An arginine on a short helix of the target, a helix-turn-helix domain protein from Rhodobacterales, lies where the heavy and light chains of an antibody Fv meet. Residues are numbered sequentially along each chain, without an antibody numbering scheme. Every structure here is predicted, and every statement about binding is inferred from those models rather than measured.

Target: MPVNPDFTPRLMKATAAAHYLGISPSKLRALALPVRRAGGNLLYERADLDAWADALPYDGPQEGTDDCNAADTAWNVS

Starting design: VH: EVQLVQSGAEVKKPGASVKVSCKASGYIVAVHAMHWVRQAPGQGLEWIGYILALFGYKTYRRKFQGRVTMTADTSTSTVYMELSSLRSEDTAVYYCARLSDETPDLLYWGQGTLVTVSS VL: DVQVTQSPSSLSASVGDRVTITCRSSQSNDDDDDDYYFSWYLHKPGKAPQLLIYEVSNRASGVPDRFSGSGSGTDFTLTISSLQPEDFATYYCQQAYNGLYTFGQGTKVEIK

This is the structural model for those sequences.
Amino acid sequence: MPVNPDFTPRLMKATAAAHYLGISPSKLRALALPVRRAGGNLLYERADLDAWADALPYDGPQEGTDDCNAADTAWNVS
Amino acid sequence: EVQLVQSGAEVKKPGASVKVSCKASGYIVAVHAMHWVRQAPGQGLEWIGYILALFGYKTYRRKFQGRVTMTADTSTSTVYMELSSLRSEDTAVYYCARLSDETPDLLYWGQGTLVTVSS
Amino acid sequence: DVQVTQSPSSLSASVGDRVTITCRSSQSNDDDDDDYYFSWYLHKPGKAPQLLIYEVSNRASGVPDRFSGSGSGTDFTLTISSLQPEDFATYYCQQAYNGLYTFGQGTKVEIK
Repeated sequence: MPVNPDFTPRLMKATAAAHYLGISPSKLRALALPVRRAGGNLLYERADLDAWADALPYDGPQEGTDDCNAADTAWNVS
Repeated sequence: EVQLVQSGAEVKKPGASVKVSCKASGYIVAVHAMHWVRQAPGQGLEWIGYILALFGYKTYRRKFQGRVTMTADTSTSTVYMELSSLRSEDTAVYYCARLSDETPDLLYWGQGTLVTVSS
Repeated sequence: DVQVTQSPSSLSASVGDRVTITCRSSQSNDDDDDDYYFSWYLHKPGKAPQLLIYEVSNRASGVPDRFSGSGSGTDFTLTISSLQPEDFATYYCQQAYNGLYTFGQGTKVEIK
């Protein structure tokens, strides 16, 4: 067991999970993400929150409209 | 704008299966749950379940477990609900619906698909 | 398995009347479980259901202010303060709890 764990817990109640994503608790529940039950608590996995966030598009040049710079991988490489 | 457009009416015999489609536009279907709700003639609304395509996550009301299967094709932005071993009691209008962006409330609805099960 | 009991099953009222519809849930709100939501829907024949009230008391966009919701614990109420001819419809309450969605059986409101 770690003495100094990561500040972000692996499992989060709705309020903490919403804070982690930067959204309201109601908006979090509207995502209908998987939850785990631990007694009377419903908990969100950090990895699932991260996977949801990773699937969001960036606001900006849309796929297809910027293809004139042709599969240019400048922002796909890092 | 979010739009949900469902496949057309179906007539089936008892024991058959039906697969209703719901084509979504105006959002990324993989990251929003798609719910299914039905209404039999003379009856109230009945929640069936939902699919969250990103995780392949599905939740069904117990009475439908074993008979319902929900799938998604994210490349066509289409969600499917298949109900097997049909009975006359499954005659209903079937709706797809999506939650609000802000709260877990069914805000966006498809137009409904009438499924009639008769011998 | 959550049960939501709605009453009355039907009612008749005149234009201008105050109408009250109640729902009772078998599952109360749990302080350690923020996953408890209660909403109201209107459903007219041939149309998709329409969200009226979310999170117990908030009106959805475009819903007239004669519609109000209230309640806590297991008991919830939809009130139409002054019934209008266009309010003929069936009304459903709905609880979202632990990822499961449960509708009341509906209340048919007839205008007389």

The arginine is target Arg29. At the start it forms a salt bridge with light Asp35, hydrogen bonds to light Tyr37 and the backbone of light Asp34, and rests against heavy Pro104. Nearby, heavy Glu102 pairs with target Lys27, while heavy Leu52, Leu54, Phe55 and Tyr57 cover a largely nonpolar patch that includes target Leu33, Pro34 and Trp52. Each mutant is made from the working design, the best so far, and compared with it.

Heavy Tyr50Phe scores about level with the starting design and is not kept. Removing the hydroxyl ends a hydrogen bond to the backbone of target Ala32, but the ring still lies against that residue. Heavy Tyr57 also gains contact with target Leu33, and light Asp33 pairs with target Arg29, so the lost bond may be either minor or compensated.

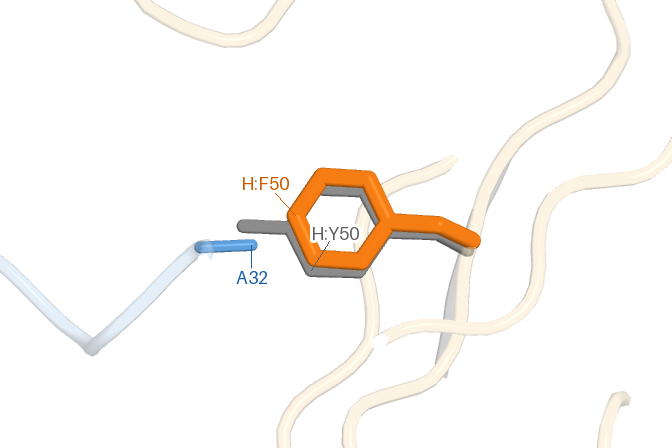
Heavy Tyr50Phe beside target Ala32, with the old side chain in gray, the new one in orange and the target in blue. Throughout, dashed lines are the polar contacts of just the one model drawn; some don't hold up in repeat predictions, and the text doesn't count them.

Light Asn98Asp leaves predicted affinity essentially unchanged, and the asparagine stays. The aspartate trades packing against target Leu42 for a salt bridge with target Arg37. Elsewhere, light Asp33 gains a salt bridge to target Arg29, but light Asp34 and Asp35 lose their polar links to it, and light Tyr37 loses its hydrogen bond to target Ser26. Gains and losses appear to cancel.

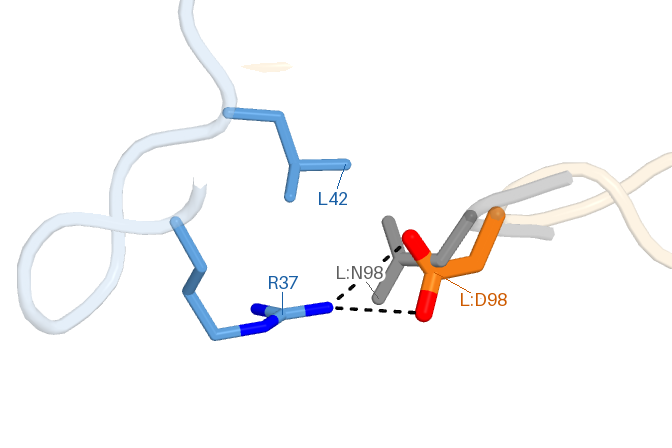
Light Asn98Asp with target Arg37 and Leu42.

The calculation is indifferent to light Tyr97Arg, which is set aside. Neither side chain holds a steady contact with the target, which probably explains why so different a residue is tolerated. The backbone hydrogen bond from light Asp34 to target Arg29 disappears at no evident cost.

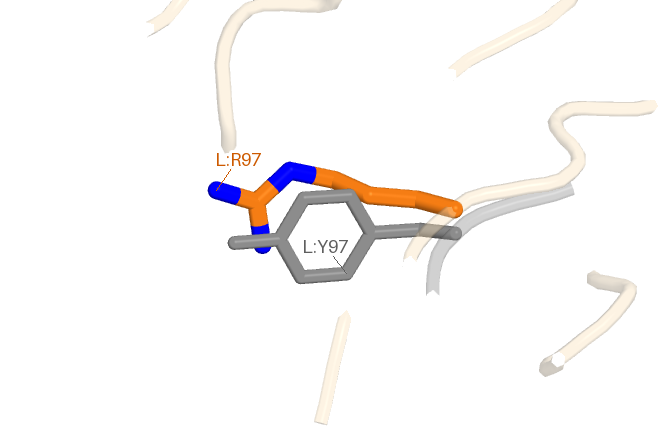
Light Tyr97Arg, with no target residue near enough to draw.

With heavy Pro104Glu, predicted affinity falls. The proline, in CDR-H3, lies against target Arg29, and an acid might seem a natural partner for that charge. The mutant cannot be placed reliably on the target, however, so its contacts are unknown. Proline may contribute both a packing surface and a restraint on the loop, and it is retained.

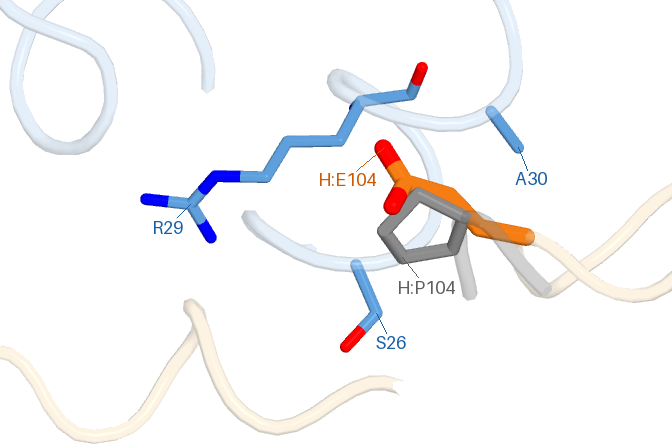
Heavy Pro104Glu with target Ser26, Arg29 and Ala30.

Heavy Val31Pro is inferior by the score and is dropped. Valine only grazes target Trp52 and Ala55, and proline grazes Trp52 alone. So small a difference in contact explains little; proline's rigid backbone may instead suit CDR-H1 poorly.

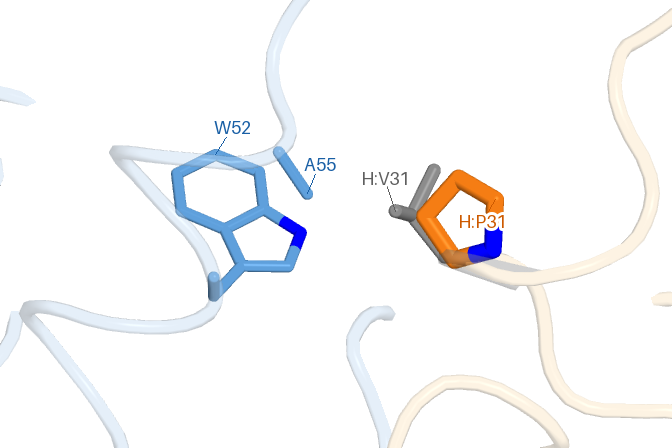
Heavy Val31Pro near target Trp52 and Ala55.

The mutant heavy Ser100Thr scores below the working design, so serine remains. The serine makes only glancing contact with target Ala30, and with threonine the modelled binding mode becomes uncertain. A branch next to the backbone could disturb CDR-H3, though the contacts do not establish a cause.

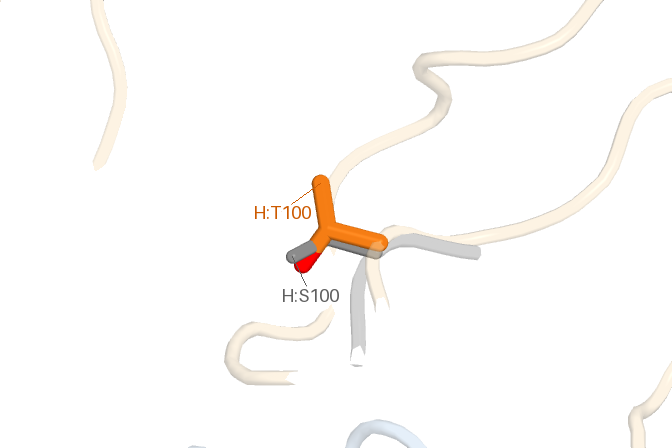
Heavy Ser100Thr, with no target residue within drawing range.

Heavy Ala33Leu is strongly disfavored by the calculation and is discarded. The alanine just reaches target Ala32, whereas the leucine mutant has no dependable placement. A faint contact need not mean spare room, and the larger side chain probably crowds the interface.

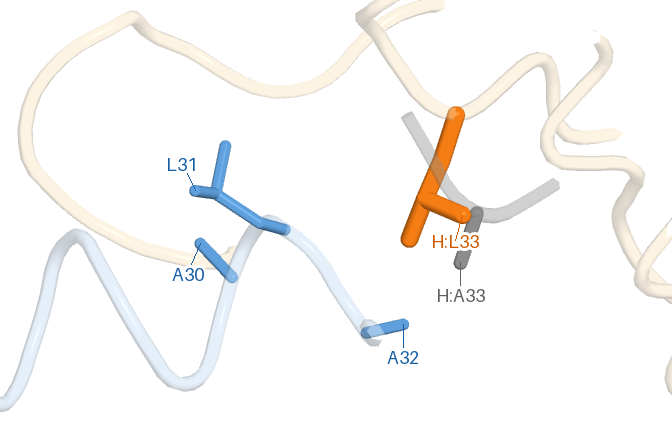
Heavy Ala33Leu with target Ala30, Leu31 and Ala32.

Predicted affinity rises with light Asn98Glu, and this mutant becomes the working design. Glutamate forms a salt bridge with target Arg37 while preserving the packing that asparagine made against target Leu42. Aspartate offered the same charge but gave up that packing, so the extra methylene seems to let one side chain serve both neighbors.

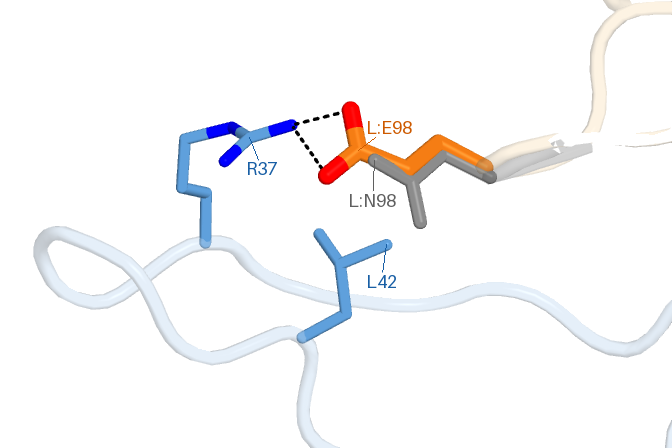
Light Asn98Glu with target Arg37 and Leu42, the old binder laid onto the new pose.

Light Asn29Thr scores above the working design and is carried forward. Neither residue touches the target steadily, but the binder shifts its position, and heavy Val31 now packs against target Trp52. The benefit is presumably indirect, perhaps arising from the shape of CDR-L1.

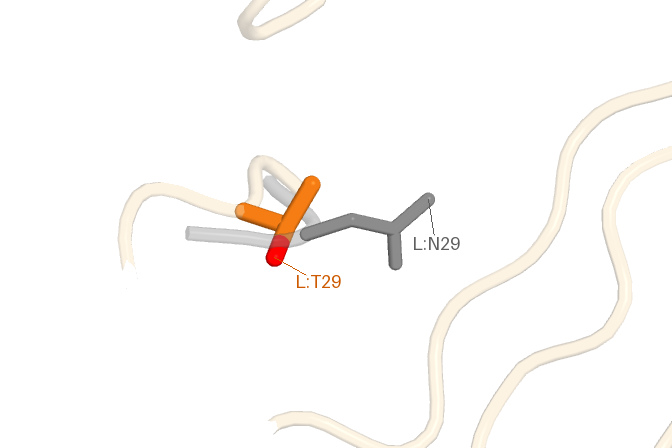
Light Asn29Thr, with no target residue close enough to show.

The calculation disfavors light Tyr37Leu, and tyrosine is kept. The tyrosine both packs against and hydrogen bonds to target Ser26 and Arg29. Leucine has no polar group on its side chain and merely brushes the arginine. A new contact between heavy Pro104 and target Ser26 apparently cannot make up for the ring and hydroxyl.

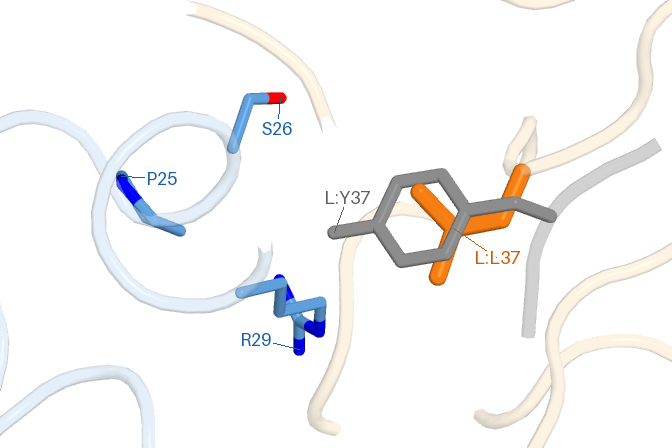
Light Tyr37Leu with target Pro25, Ser26 and Arg29.

Heavy Ala33Ser is superior by the score and joins the working design. Serine keeps the faint contact with target Ala32 and adds another with target Ala30, while heavy Val31 loses its packing against target Trp52. These changes do not clearly account for the gain. A small polar group may suit the nearby target backbone, although no hydrogen bond to it appears.

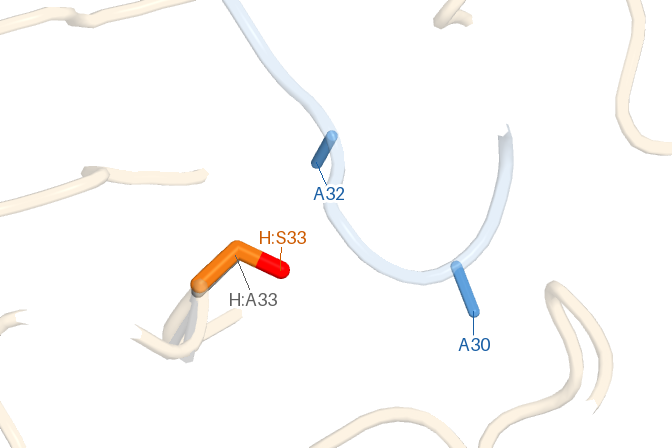
Heavy Ala33Ser beside target Ala30 and Ala32.

On making heavy Ser33Leu, predicted affinity falls sharply, and serine stays. Its slight contacts with target Ala30 and Ala32 give way to a complex that cannot be modelled with confidence. Leucine has now fared badly in place of both alanine and serine, strengthening the inference that space here is limited.

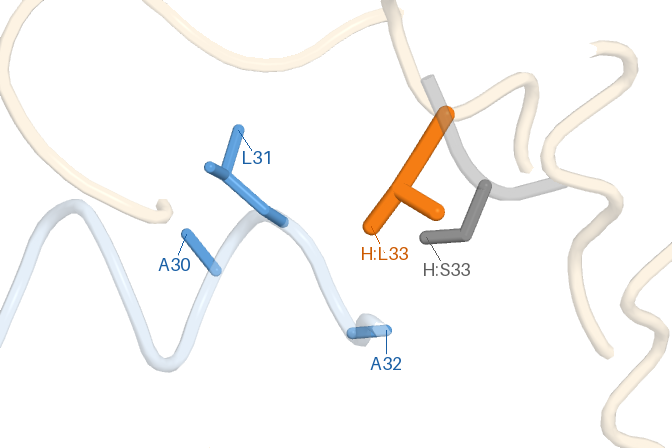
Heavy Ser33Leu with target Ala30, Leu31 and Ala32.

The combination heavy Gly56Asp + light Ala96Phe + light Gly99Tyr is favored by the calculation, and all three edits are adopted. None of the old residues has a steady target contact, nor does heavy Asp56. Light Phe96, however, lies against target Arg29, and light Tyr99 fits against target Arg29, Ala32, Val35 and Tyr44, hydrogen bonding to the last. The binder shifts, and heavy Tyr57 gains a hydrogen bond to the backbone of target Val35. Aromatic rings pack well against arginine and are a plausible source of the gain, but no edit is tested alone, so none can take the credit.

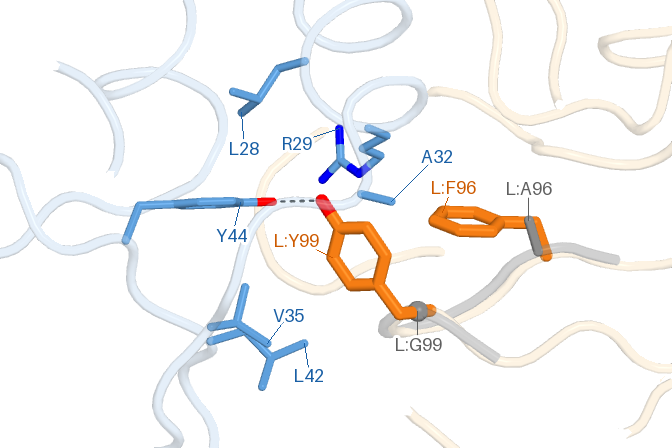
Light Ala96Phe + light Gly99Tyr among target Leu28, Arg29, Ala32, Val35, Leu42 and Tyr44.

Heavy Val31Thr roughly ties with the working design and is not taken up. Threonine has nearly the shape of valine and skims the same target residues, Trp52 and Ala55. Its tolerance fits the idea that proline's difficulty here lay in the backbone.

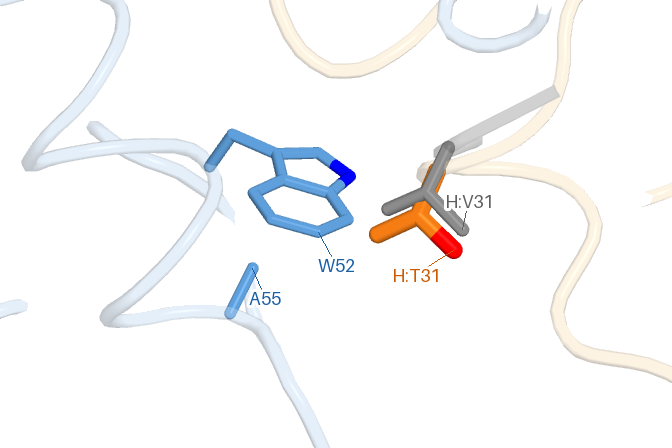
Heavy Val31Thr near target Trp52 and Ala55.

Heavy Gly26Gln + heavy Leu99Phe + light Tyr37Arg scores far below the working design and is rejected. Beforehand, heavy Gly26 has no steady target contact, heavy Leu99 rests on target Ala30, and light Tyr37 packs against target Ser26 and Arg29, hydrogen bonding to the latter. The mutant yields no trustworthy arrangement. The new arginine could repel target Arg29, the phenylalanine could crowd the helix, or losing glycine could strain CDR-H1, and these possibilities cannot be separated.

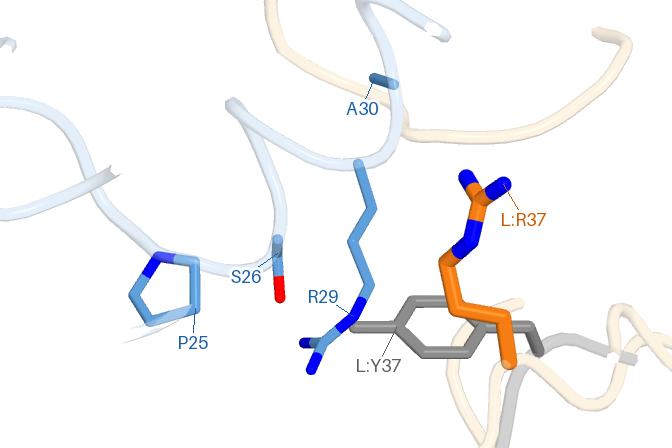
Light Tyr37Arg with target Pro25, Ser26, Arg29 and Ala30.

The best design overall carries heavy Ala33Ser + Gly56Asp and light Asn29Thr + Ala96Phe + Asn98Glu + Gly99Tyr. It scores far above the start, and its interface is predicted with confidence.

Final design: VH: EVQLVQSGAEVKKPGASVKVSCKASGYIVAVHSMHWVRQAPGQGLEWIGYILALFDYKTYRRKFQGRVTMTADTSTSTVYMELSSLRSEDTAVYYCARLSDETPDLLYWGQGTLVTVSS VL: DVQVTQSPSSLSASVGDRVTITCRSSQSTDDDDDDYYFSWYLHKPGKAPQLLIYEVSNRASGVPDRFSGSGSGTDFTLTISSLQPEDFATYYCQQFYEYLYTFGQGTKVEIK

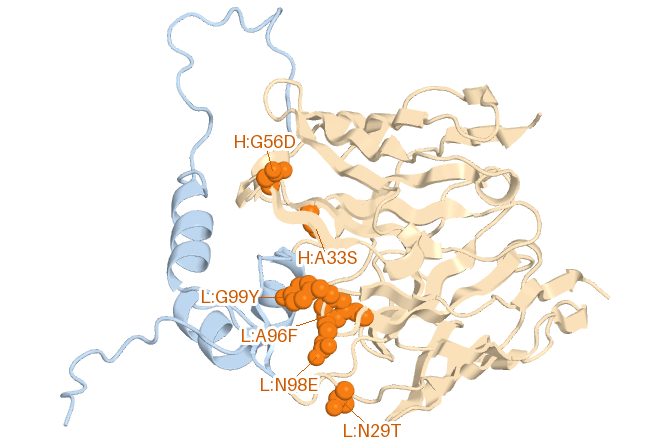
The whole final complex, with the target pale blue, the binder pale orange and the side chains that differ from the start as orange spheres.

For this target, the predictions favor a binder that surrounds target Arg29 with rings and acids. In the final model, light Tyr37, Phe96 and Tyr99 and heavy Pro104 pack around it, while light Asp30 and Asp33 supply salt bridges. Acids also meet the neighboring positive charges: heavy Glu102 pairs with target Lys27, and at light position 98 glutamate is preferred, apparently because it reaches target Arg37 without leaving target Leu42. Light Asp32 adds hydrogen bonds to target Ala14 and Thr15. The nonpolar patch around target Leu33, Pro34 and Trp52 remains covered by heavy Leu52, Leu54, Phe55 and Tyr57, though no edit tests those residues.

The predictions also favor a small side chain at heavy position 33, with serine the best of those tried and leucine the one to avoid. They argue against replacing light Tyr37 with leucine, placing proline at heavy position 31, or altering CDR-H3 with threonine at heavy position 100 or glutamate at heavy position 104.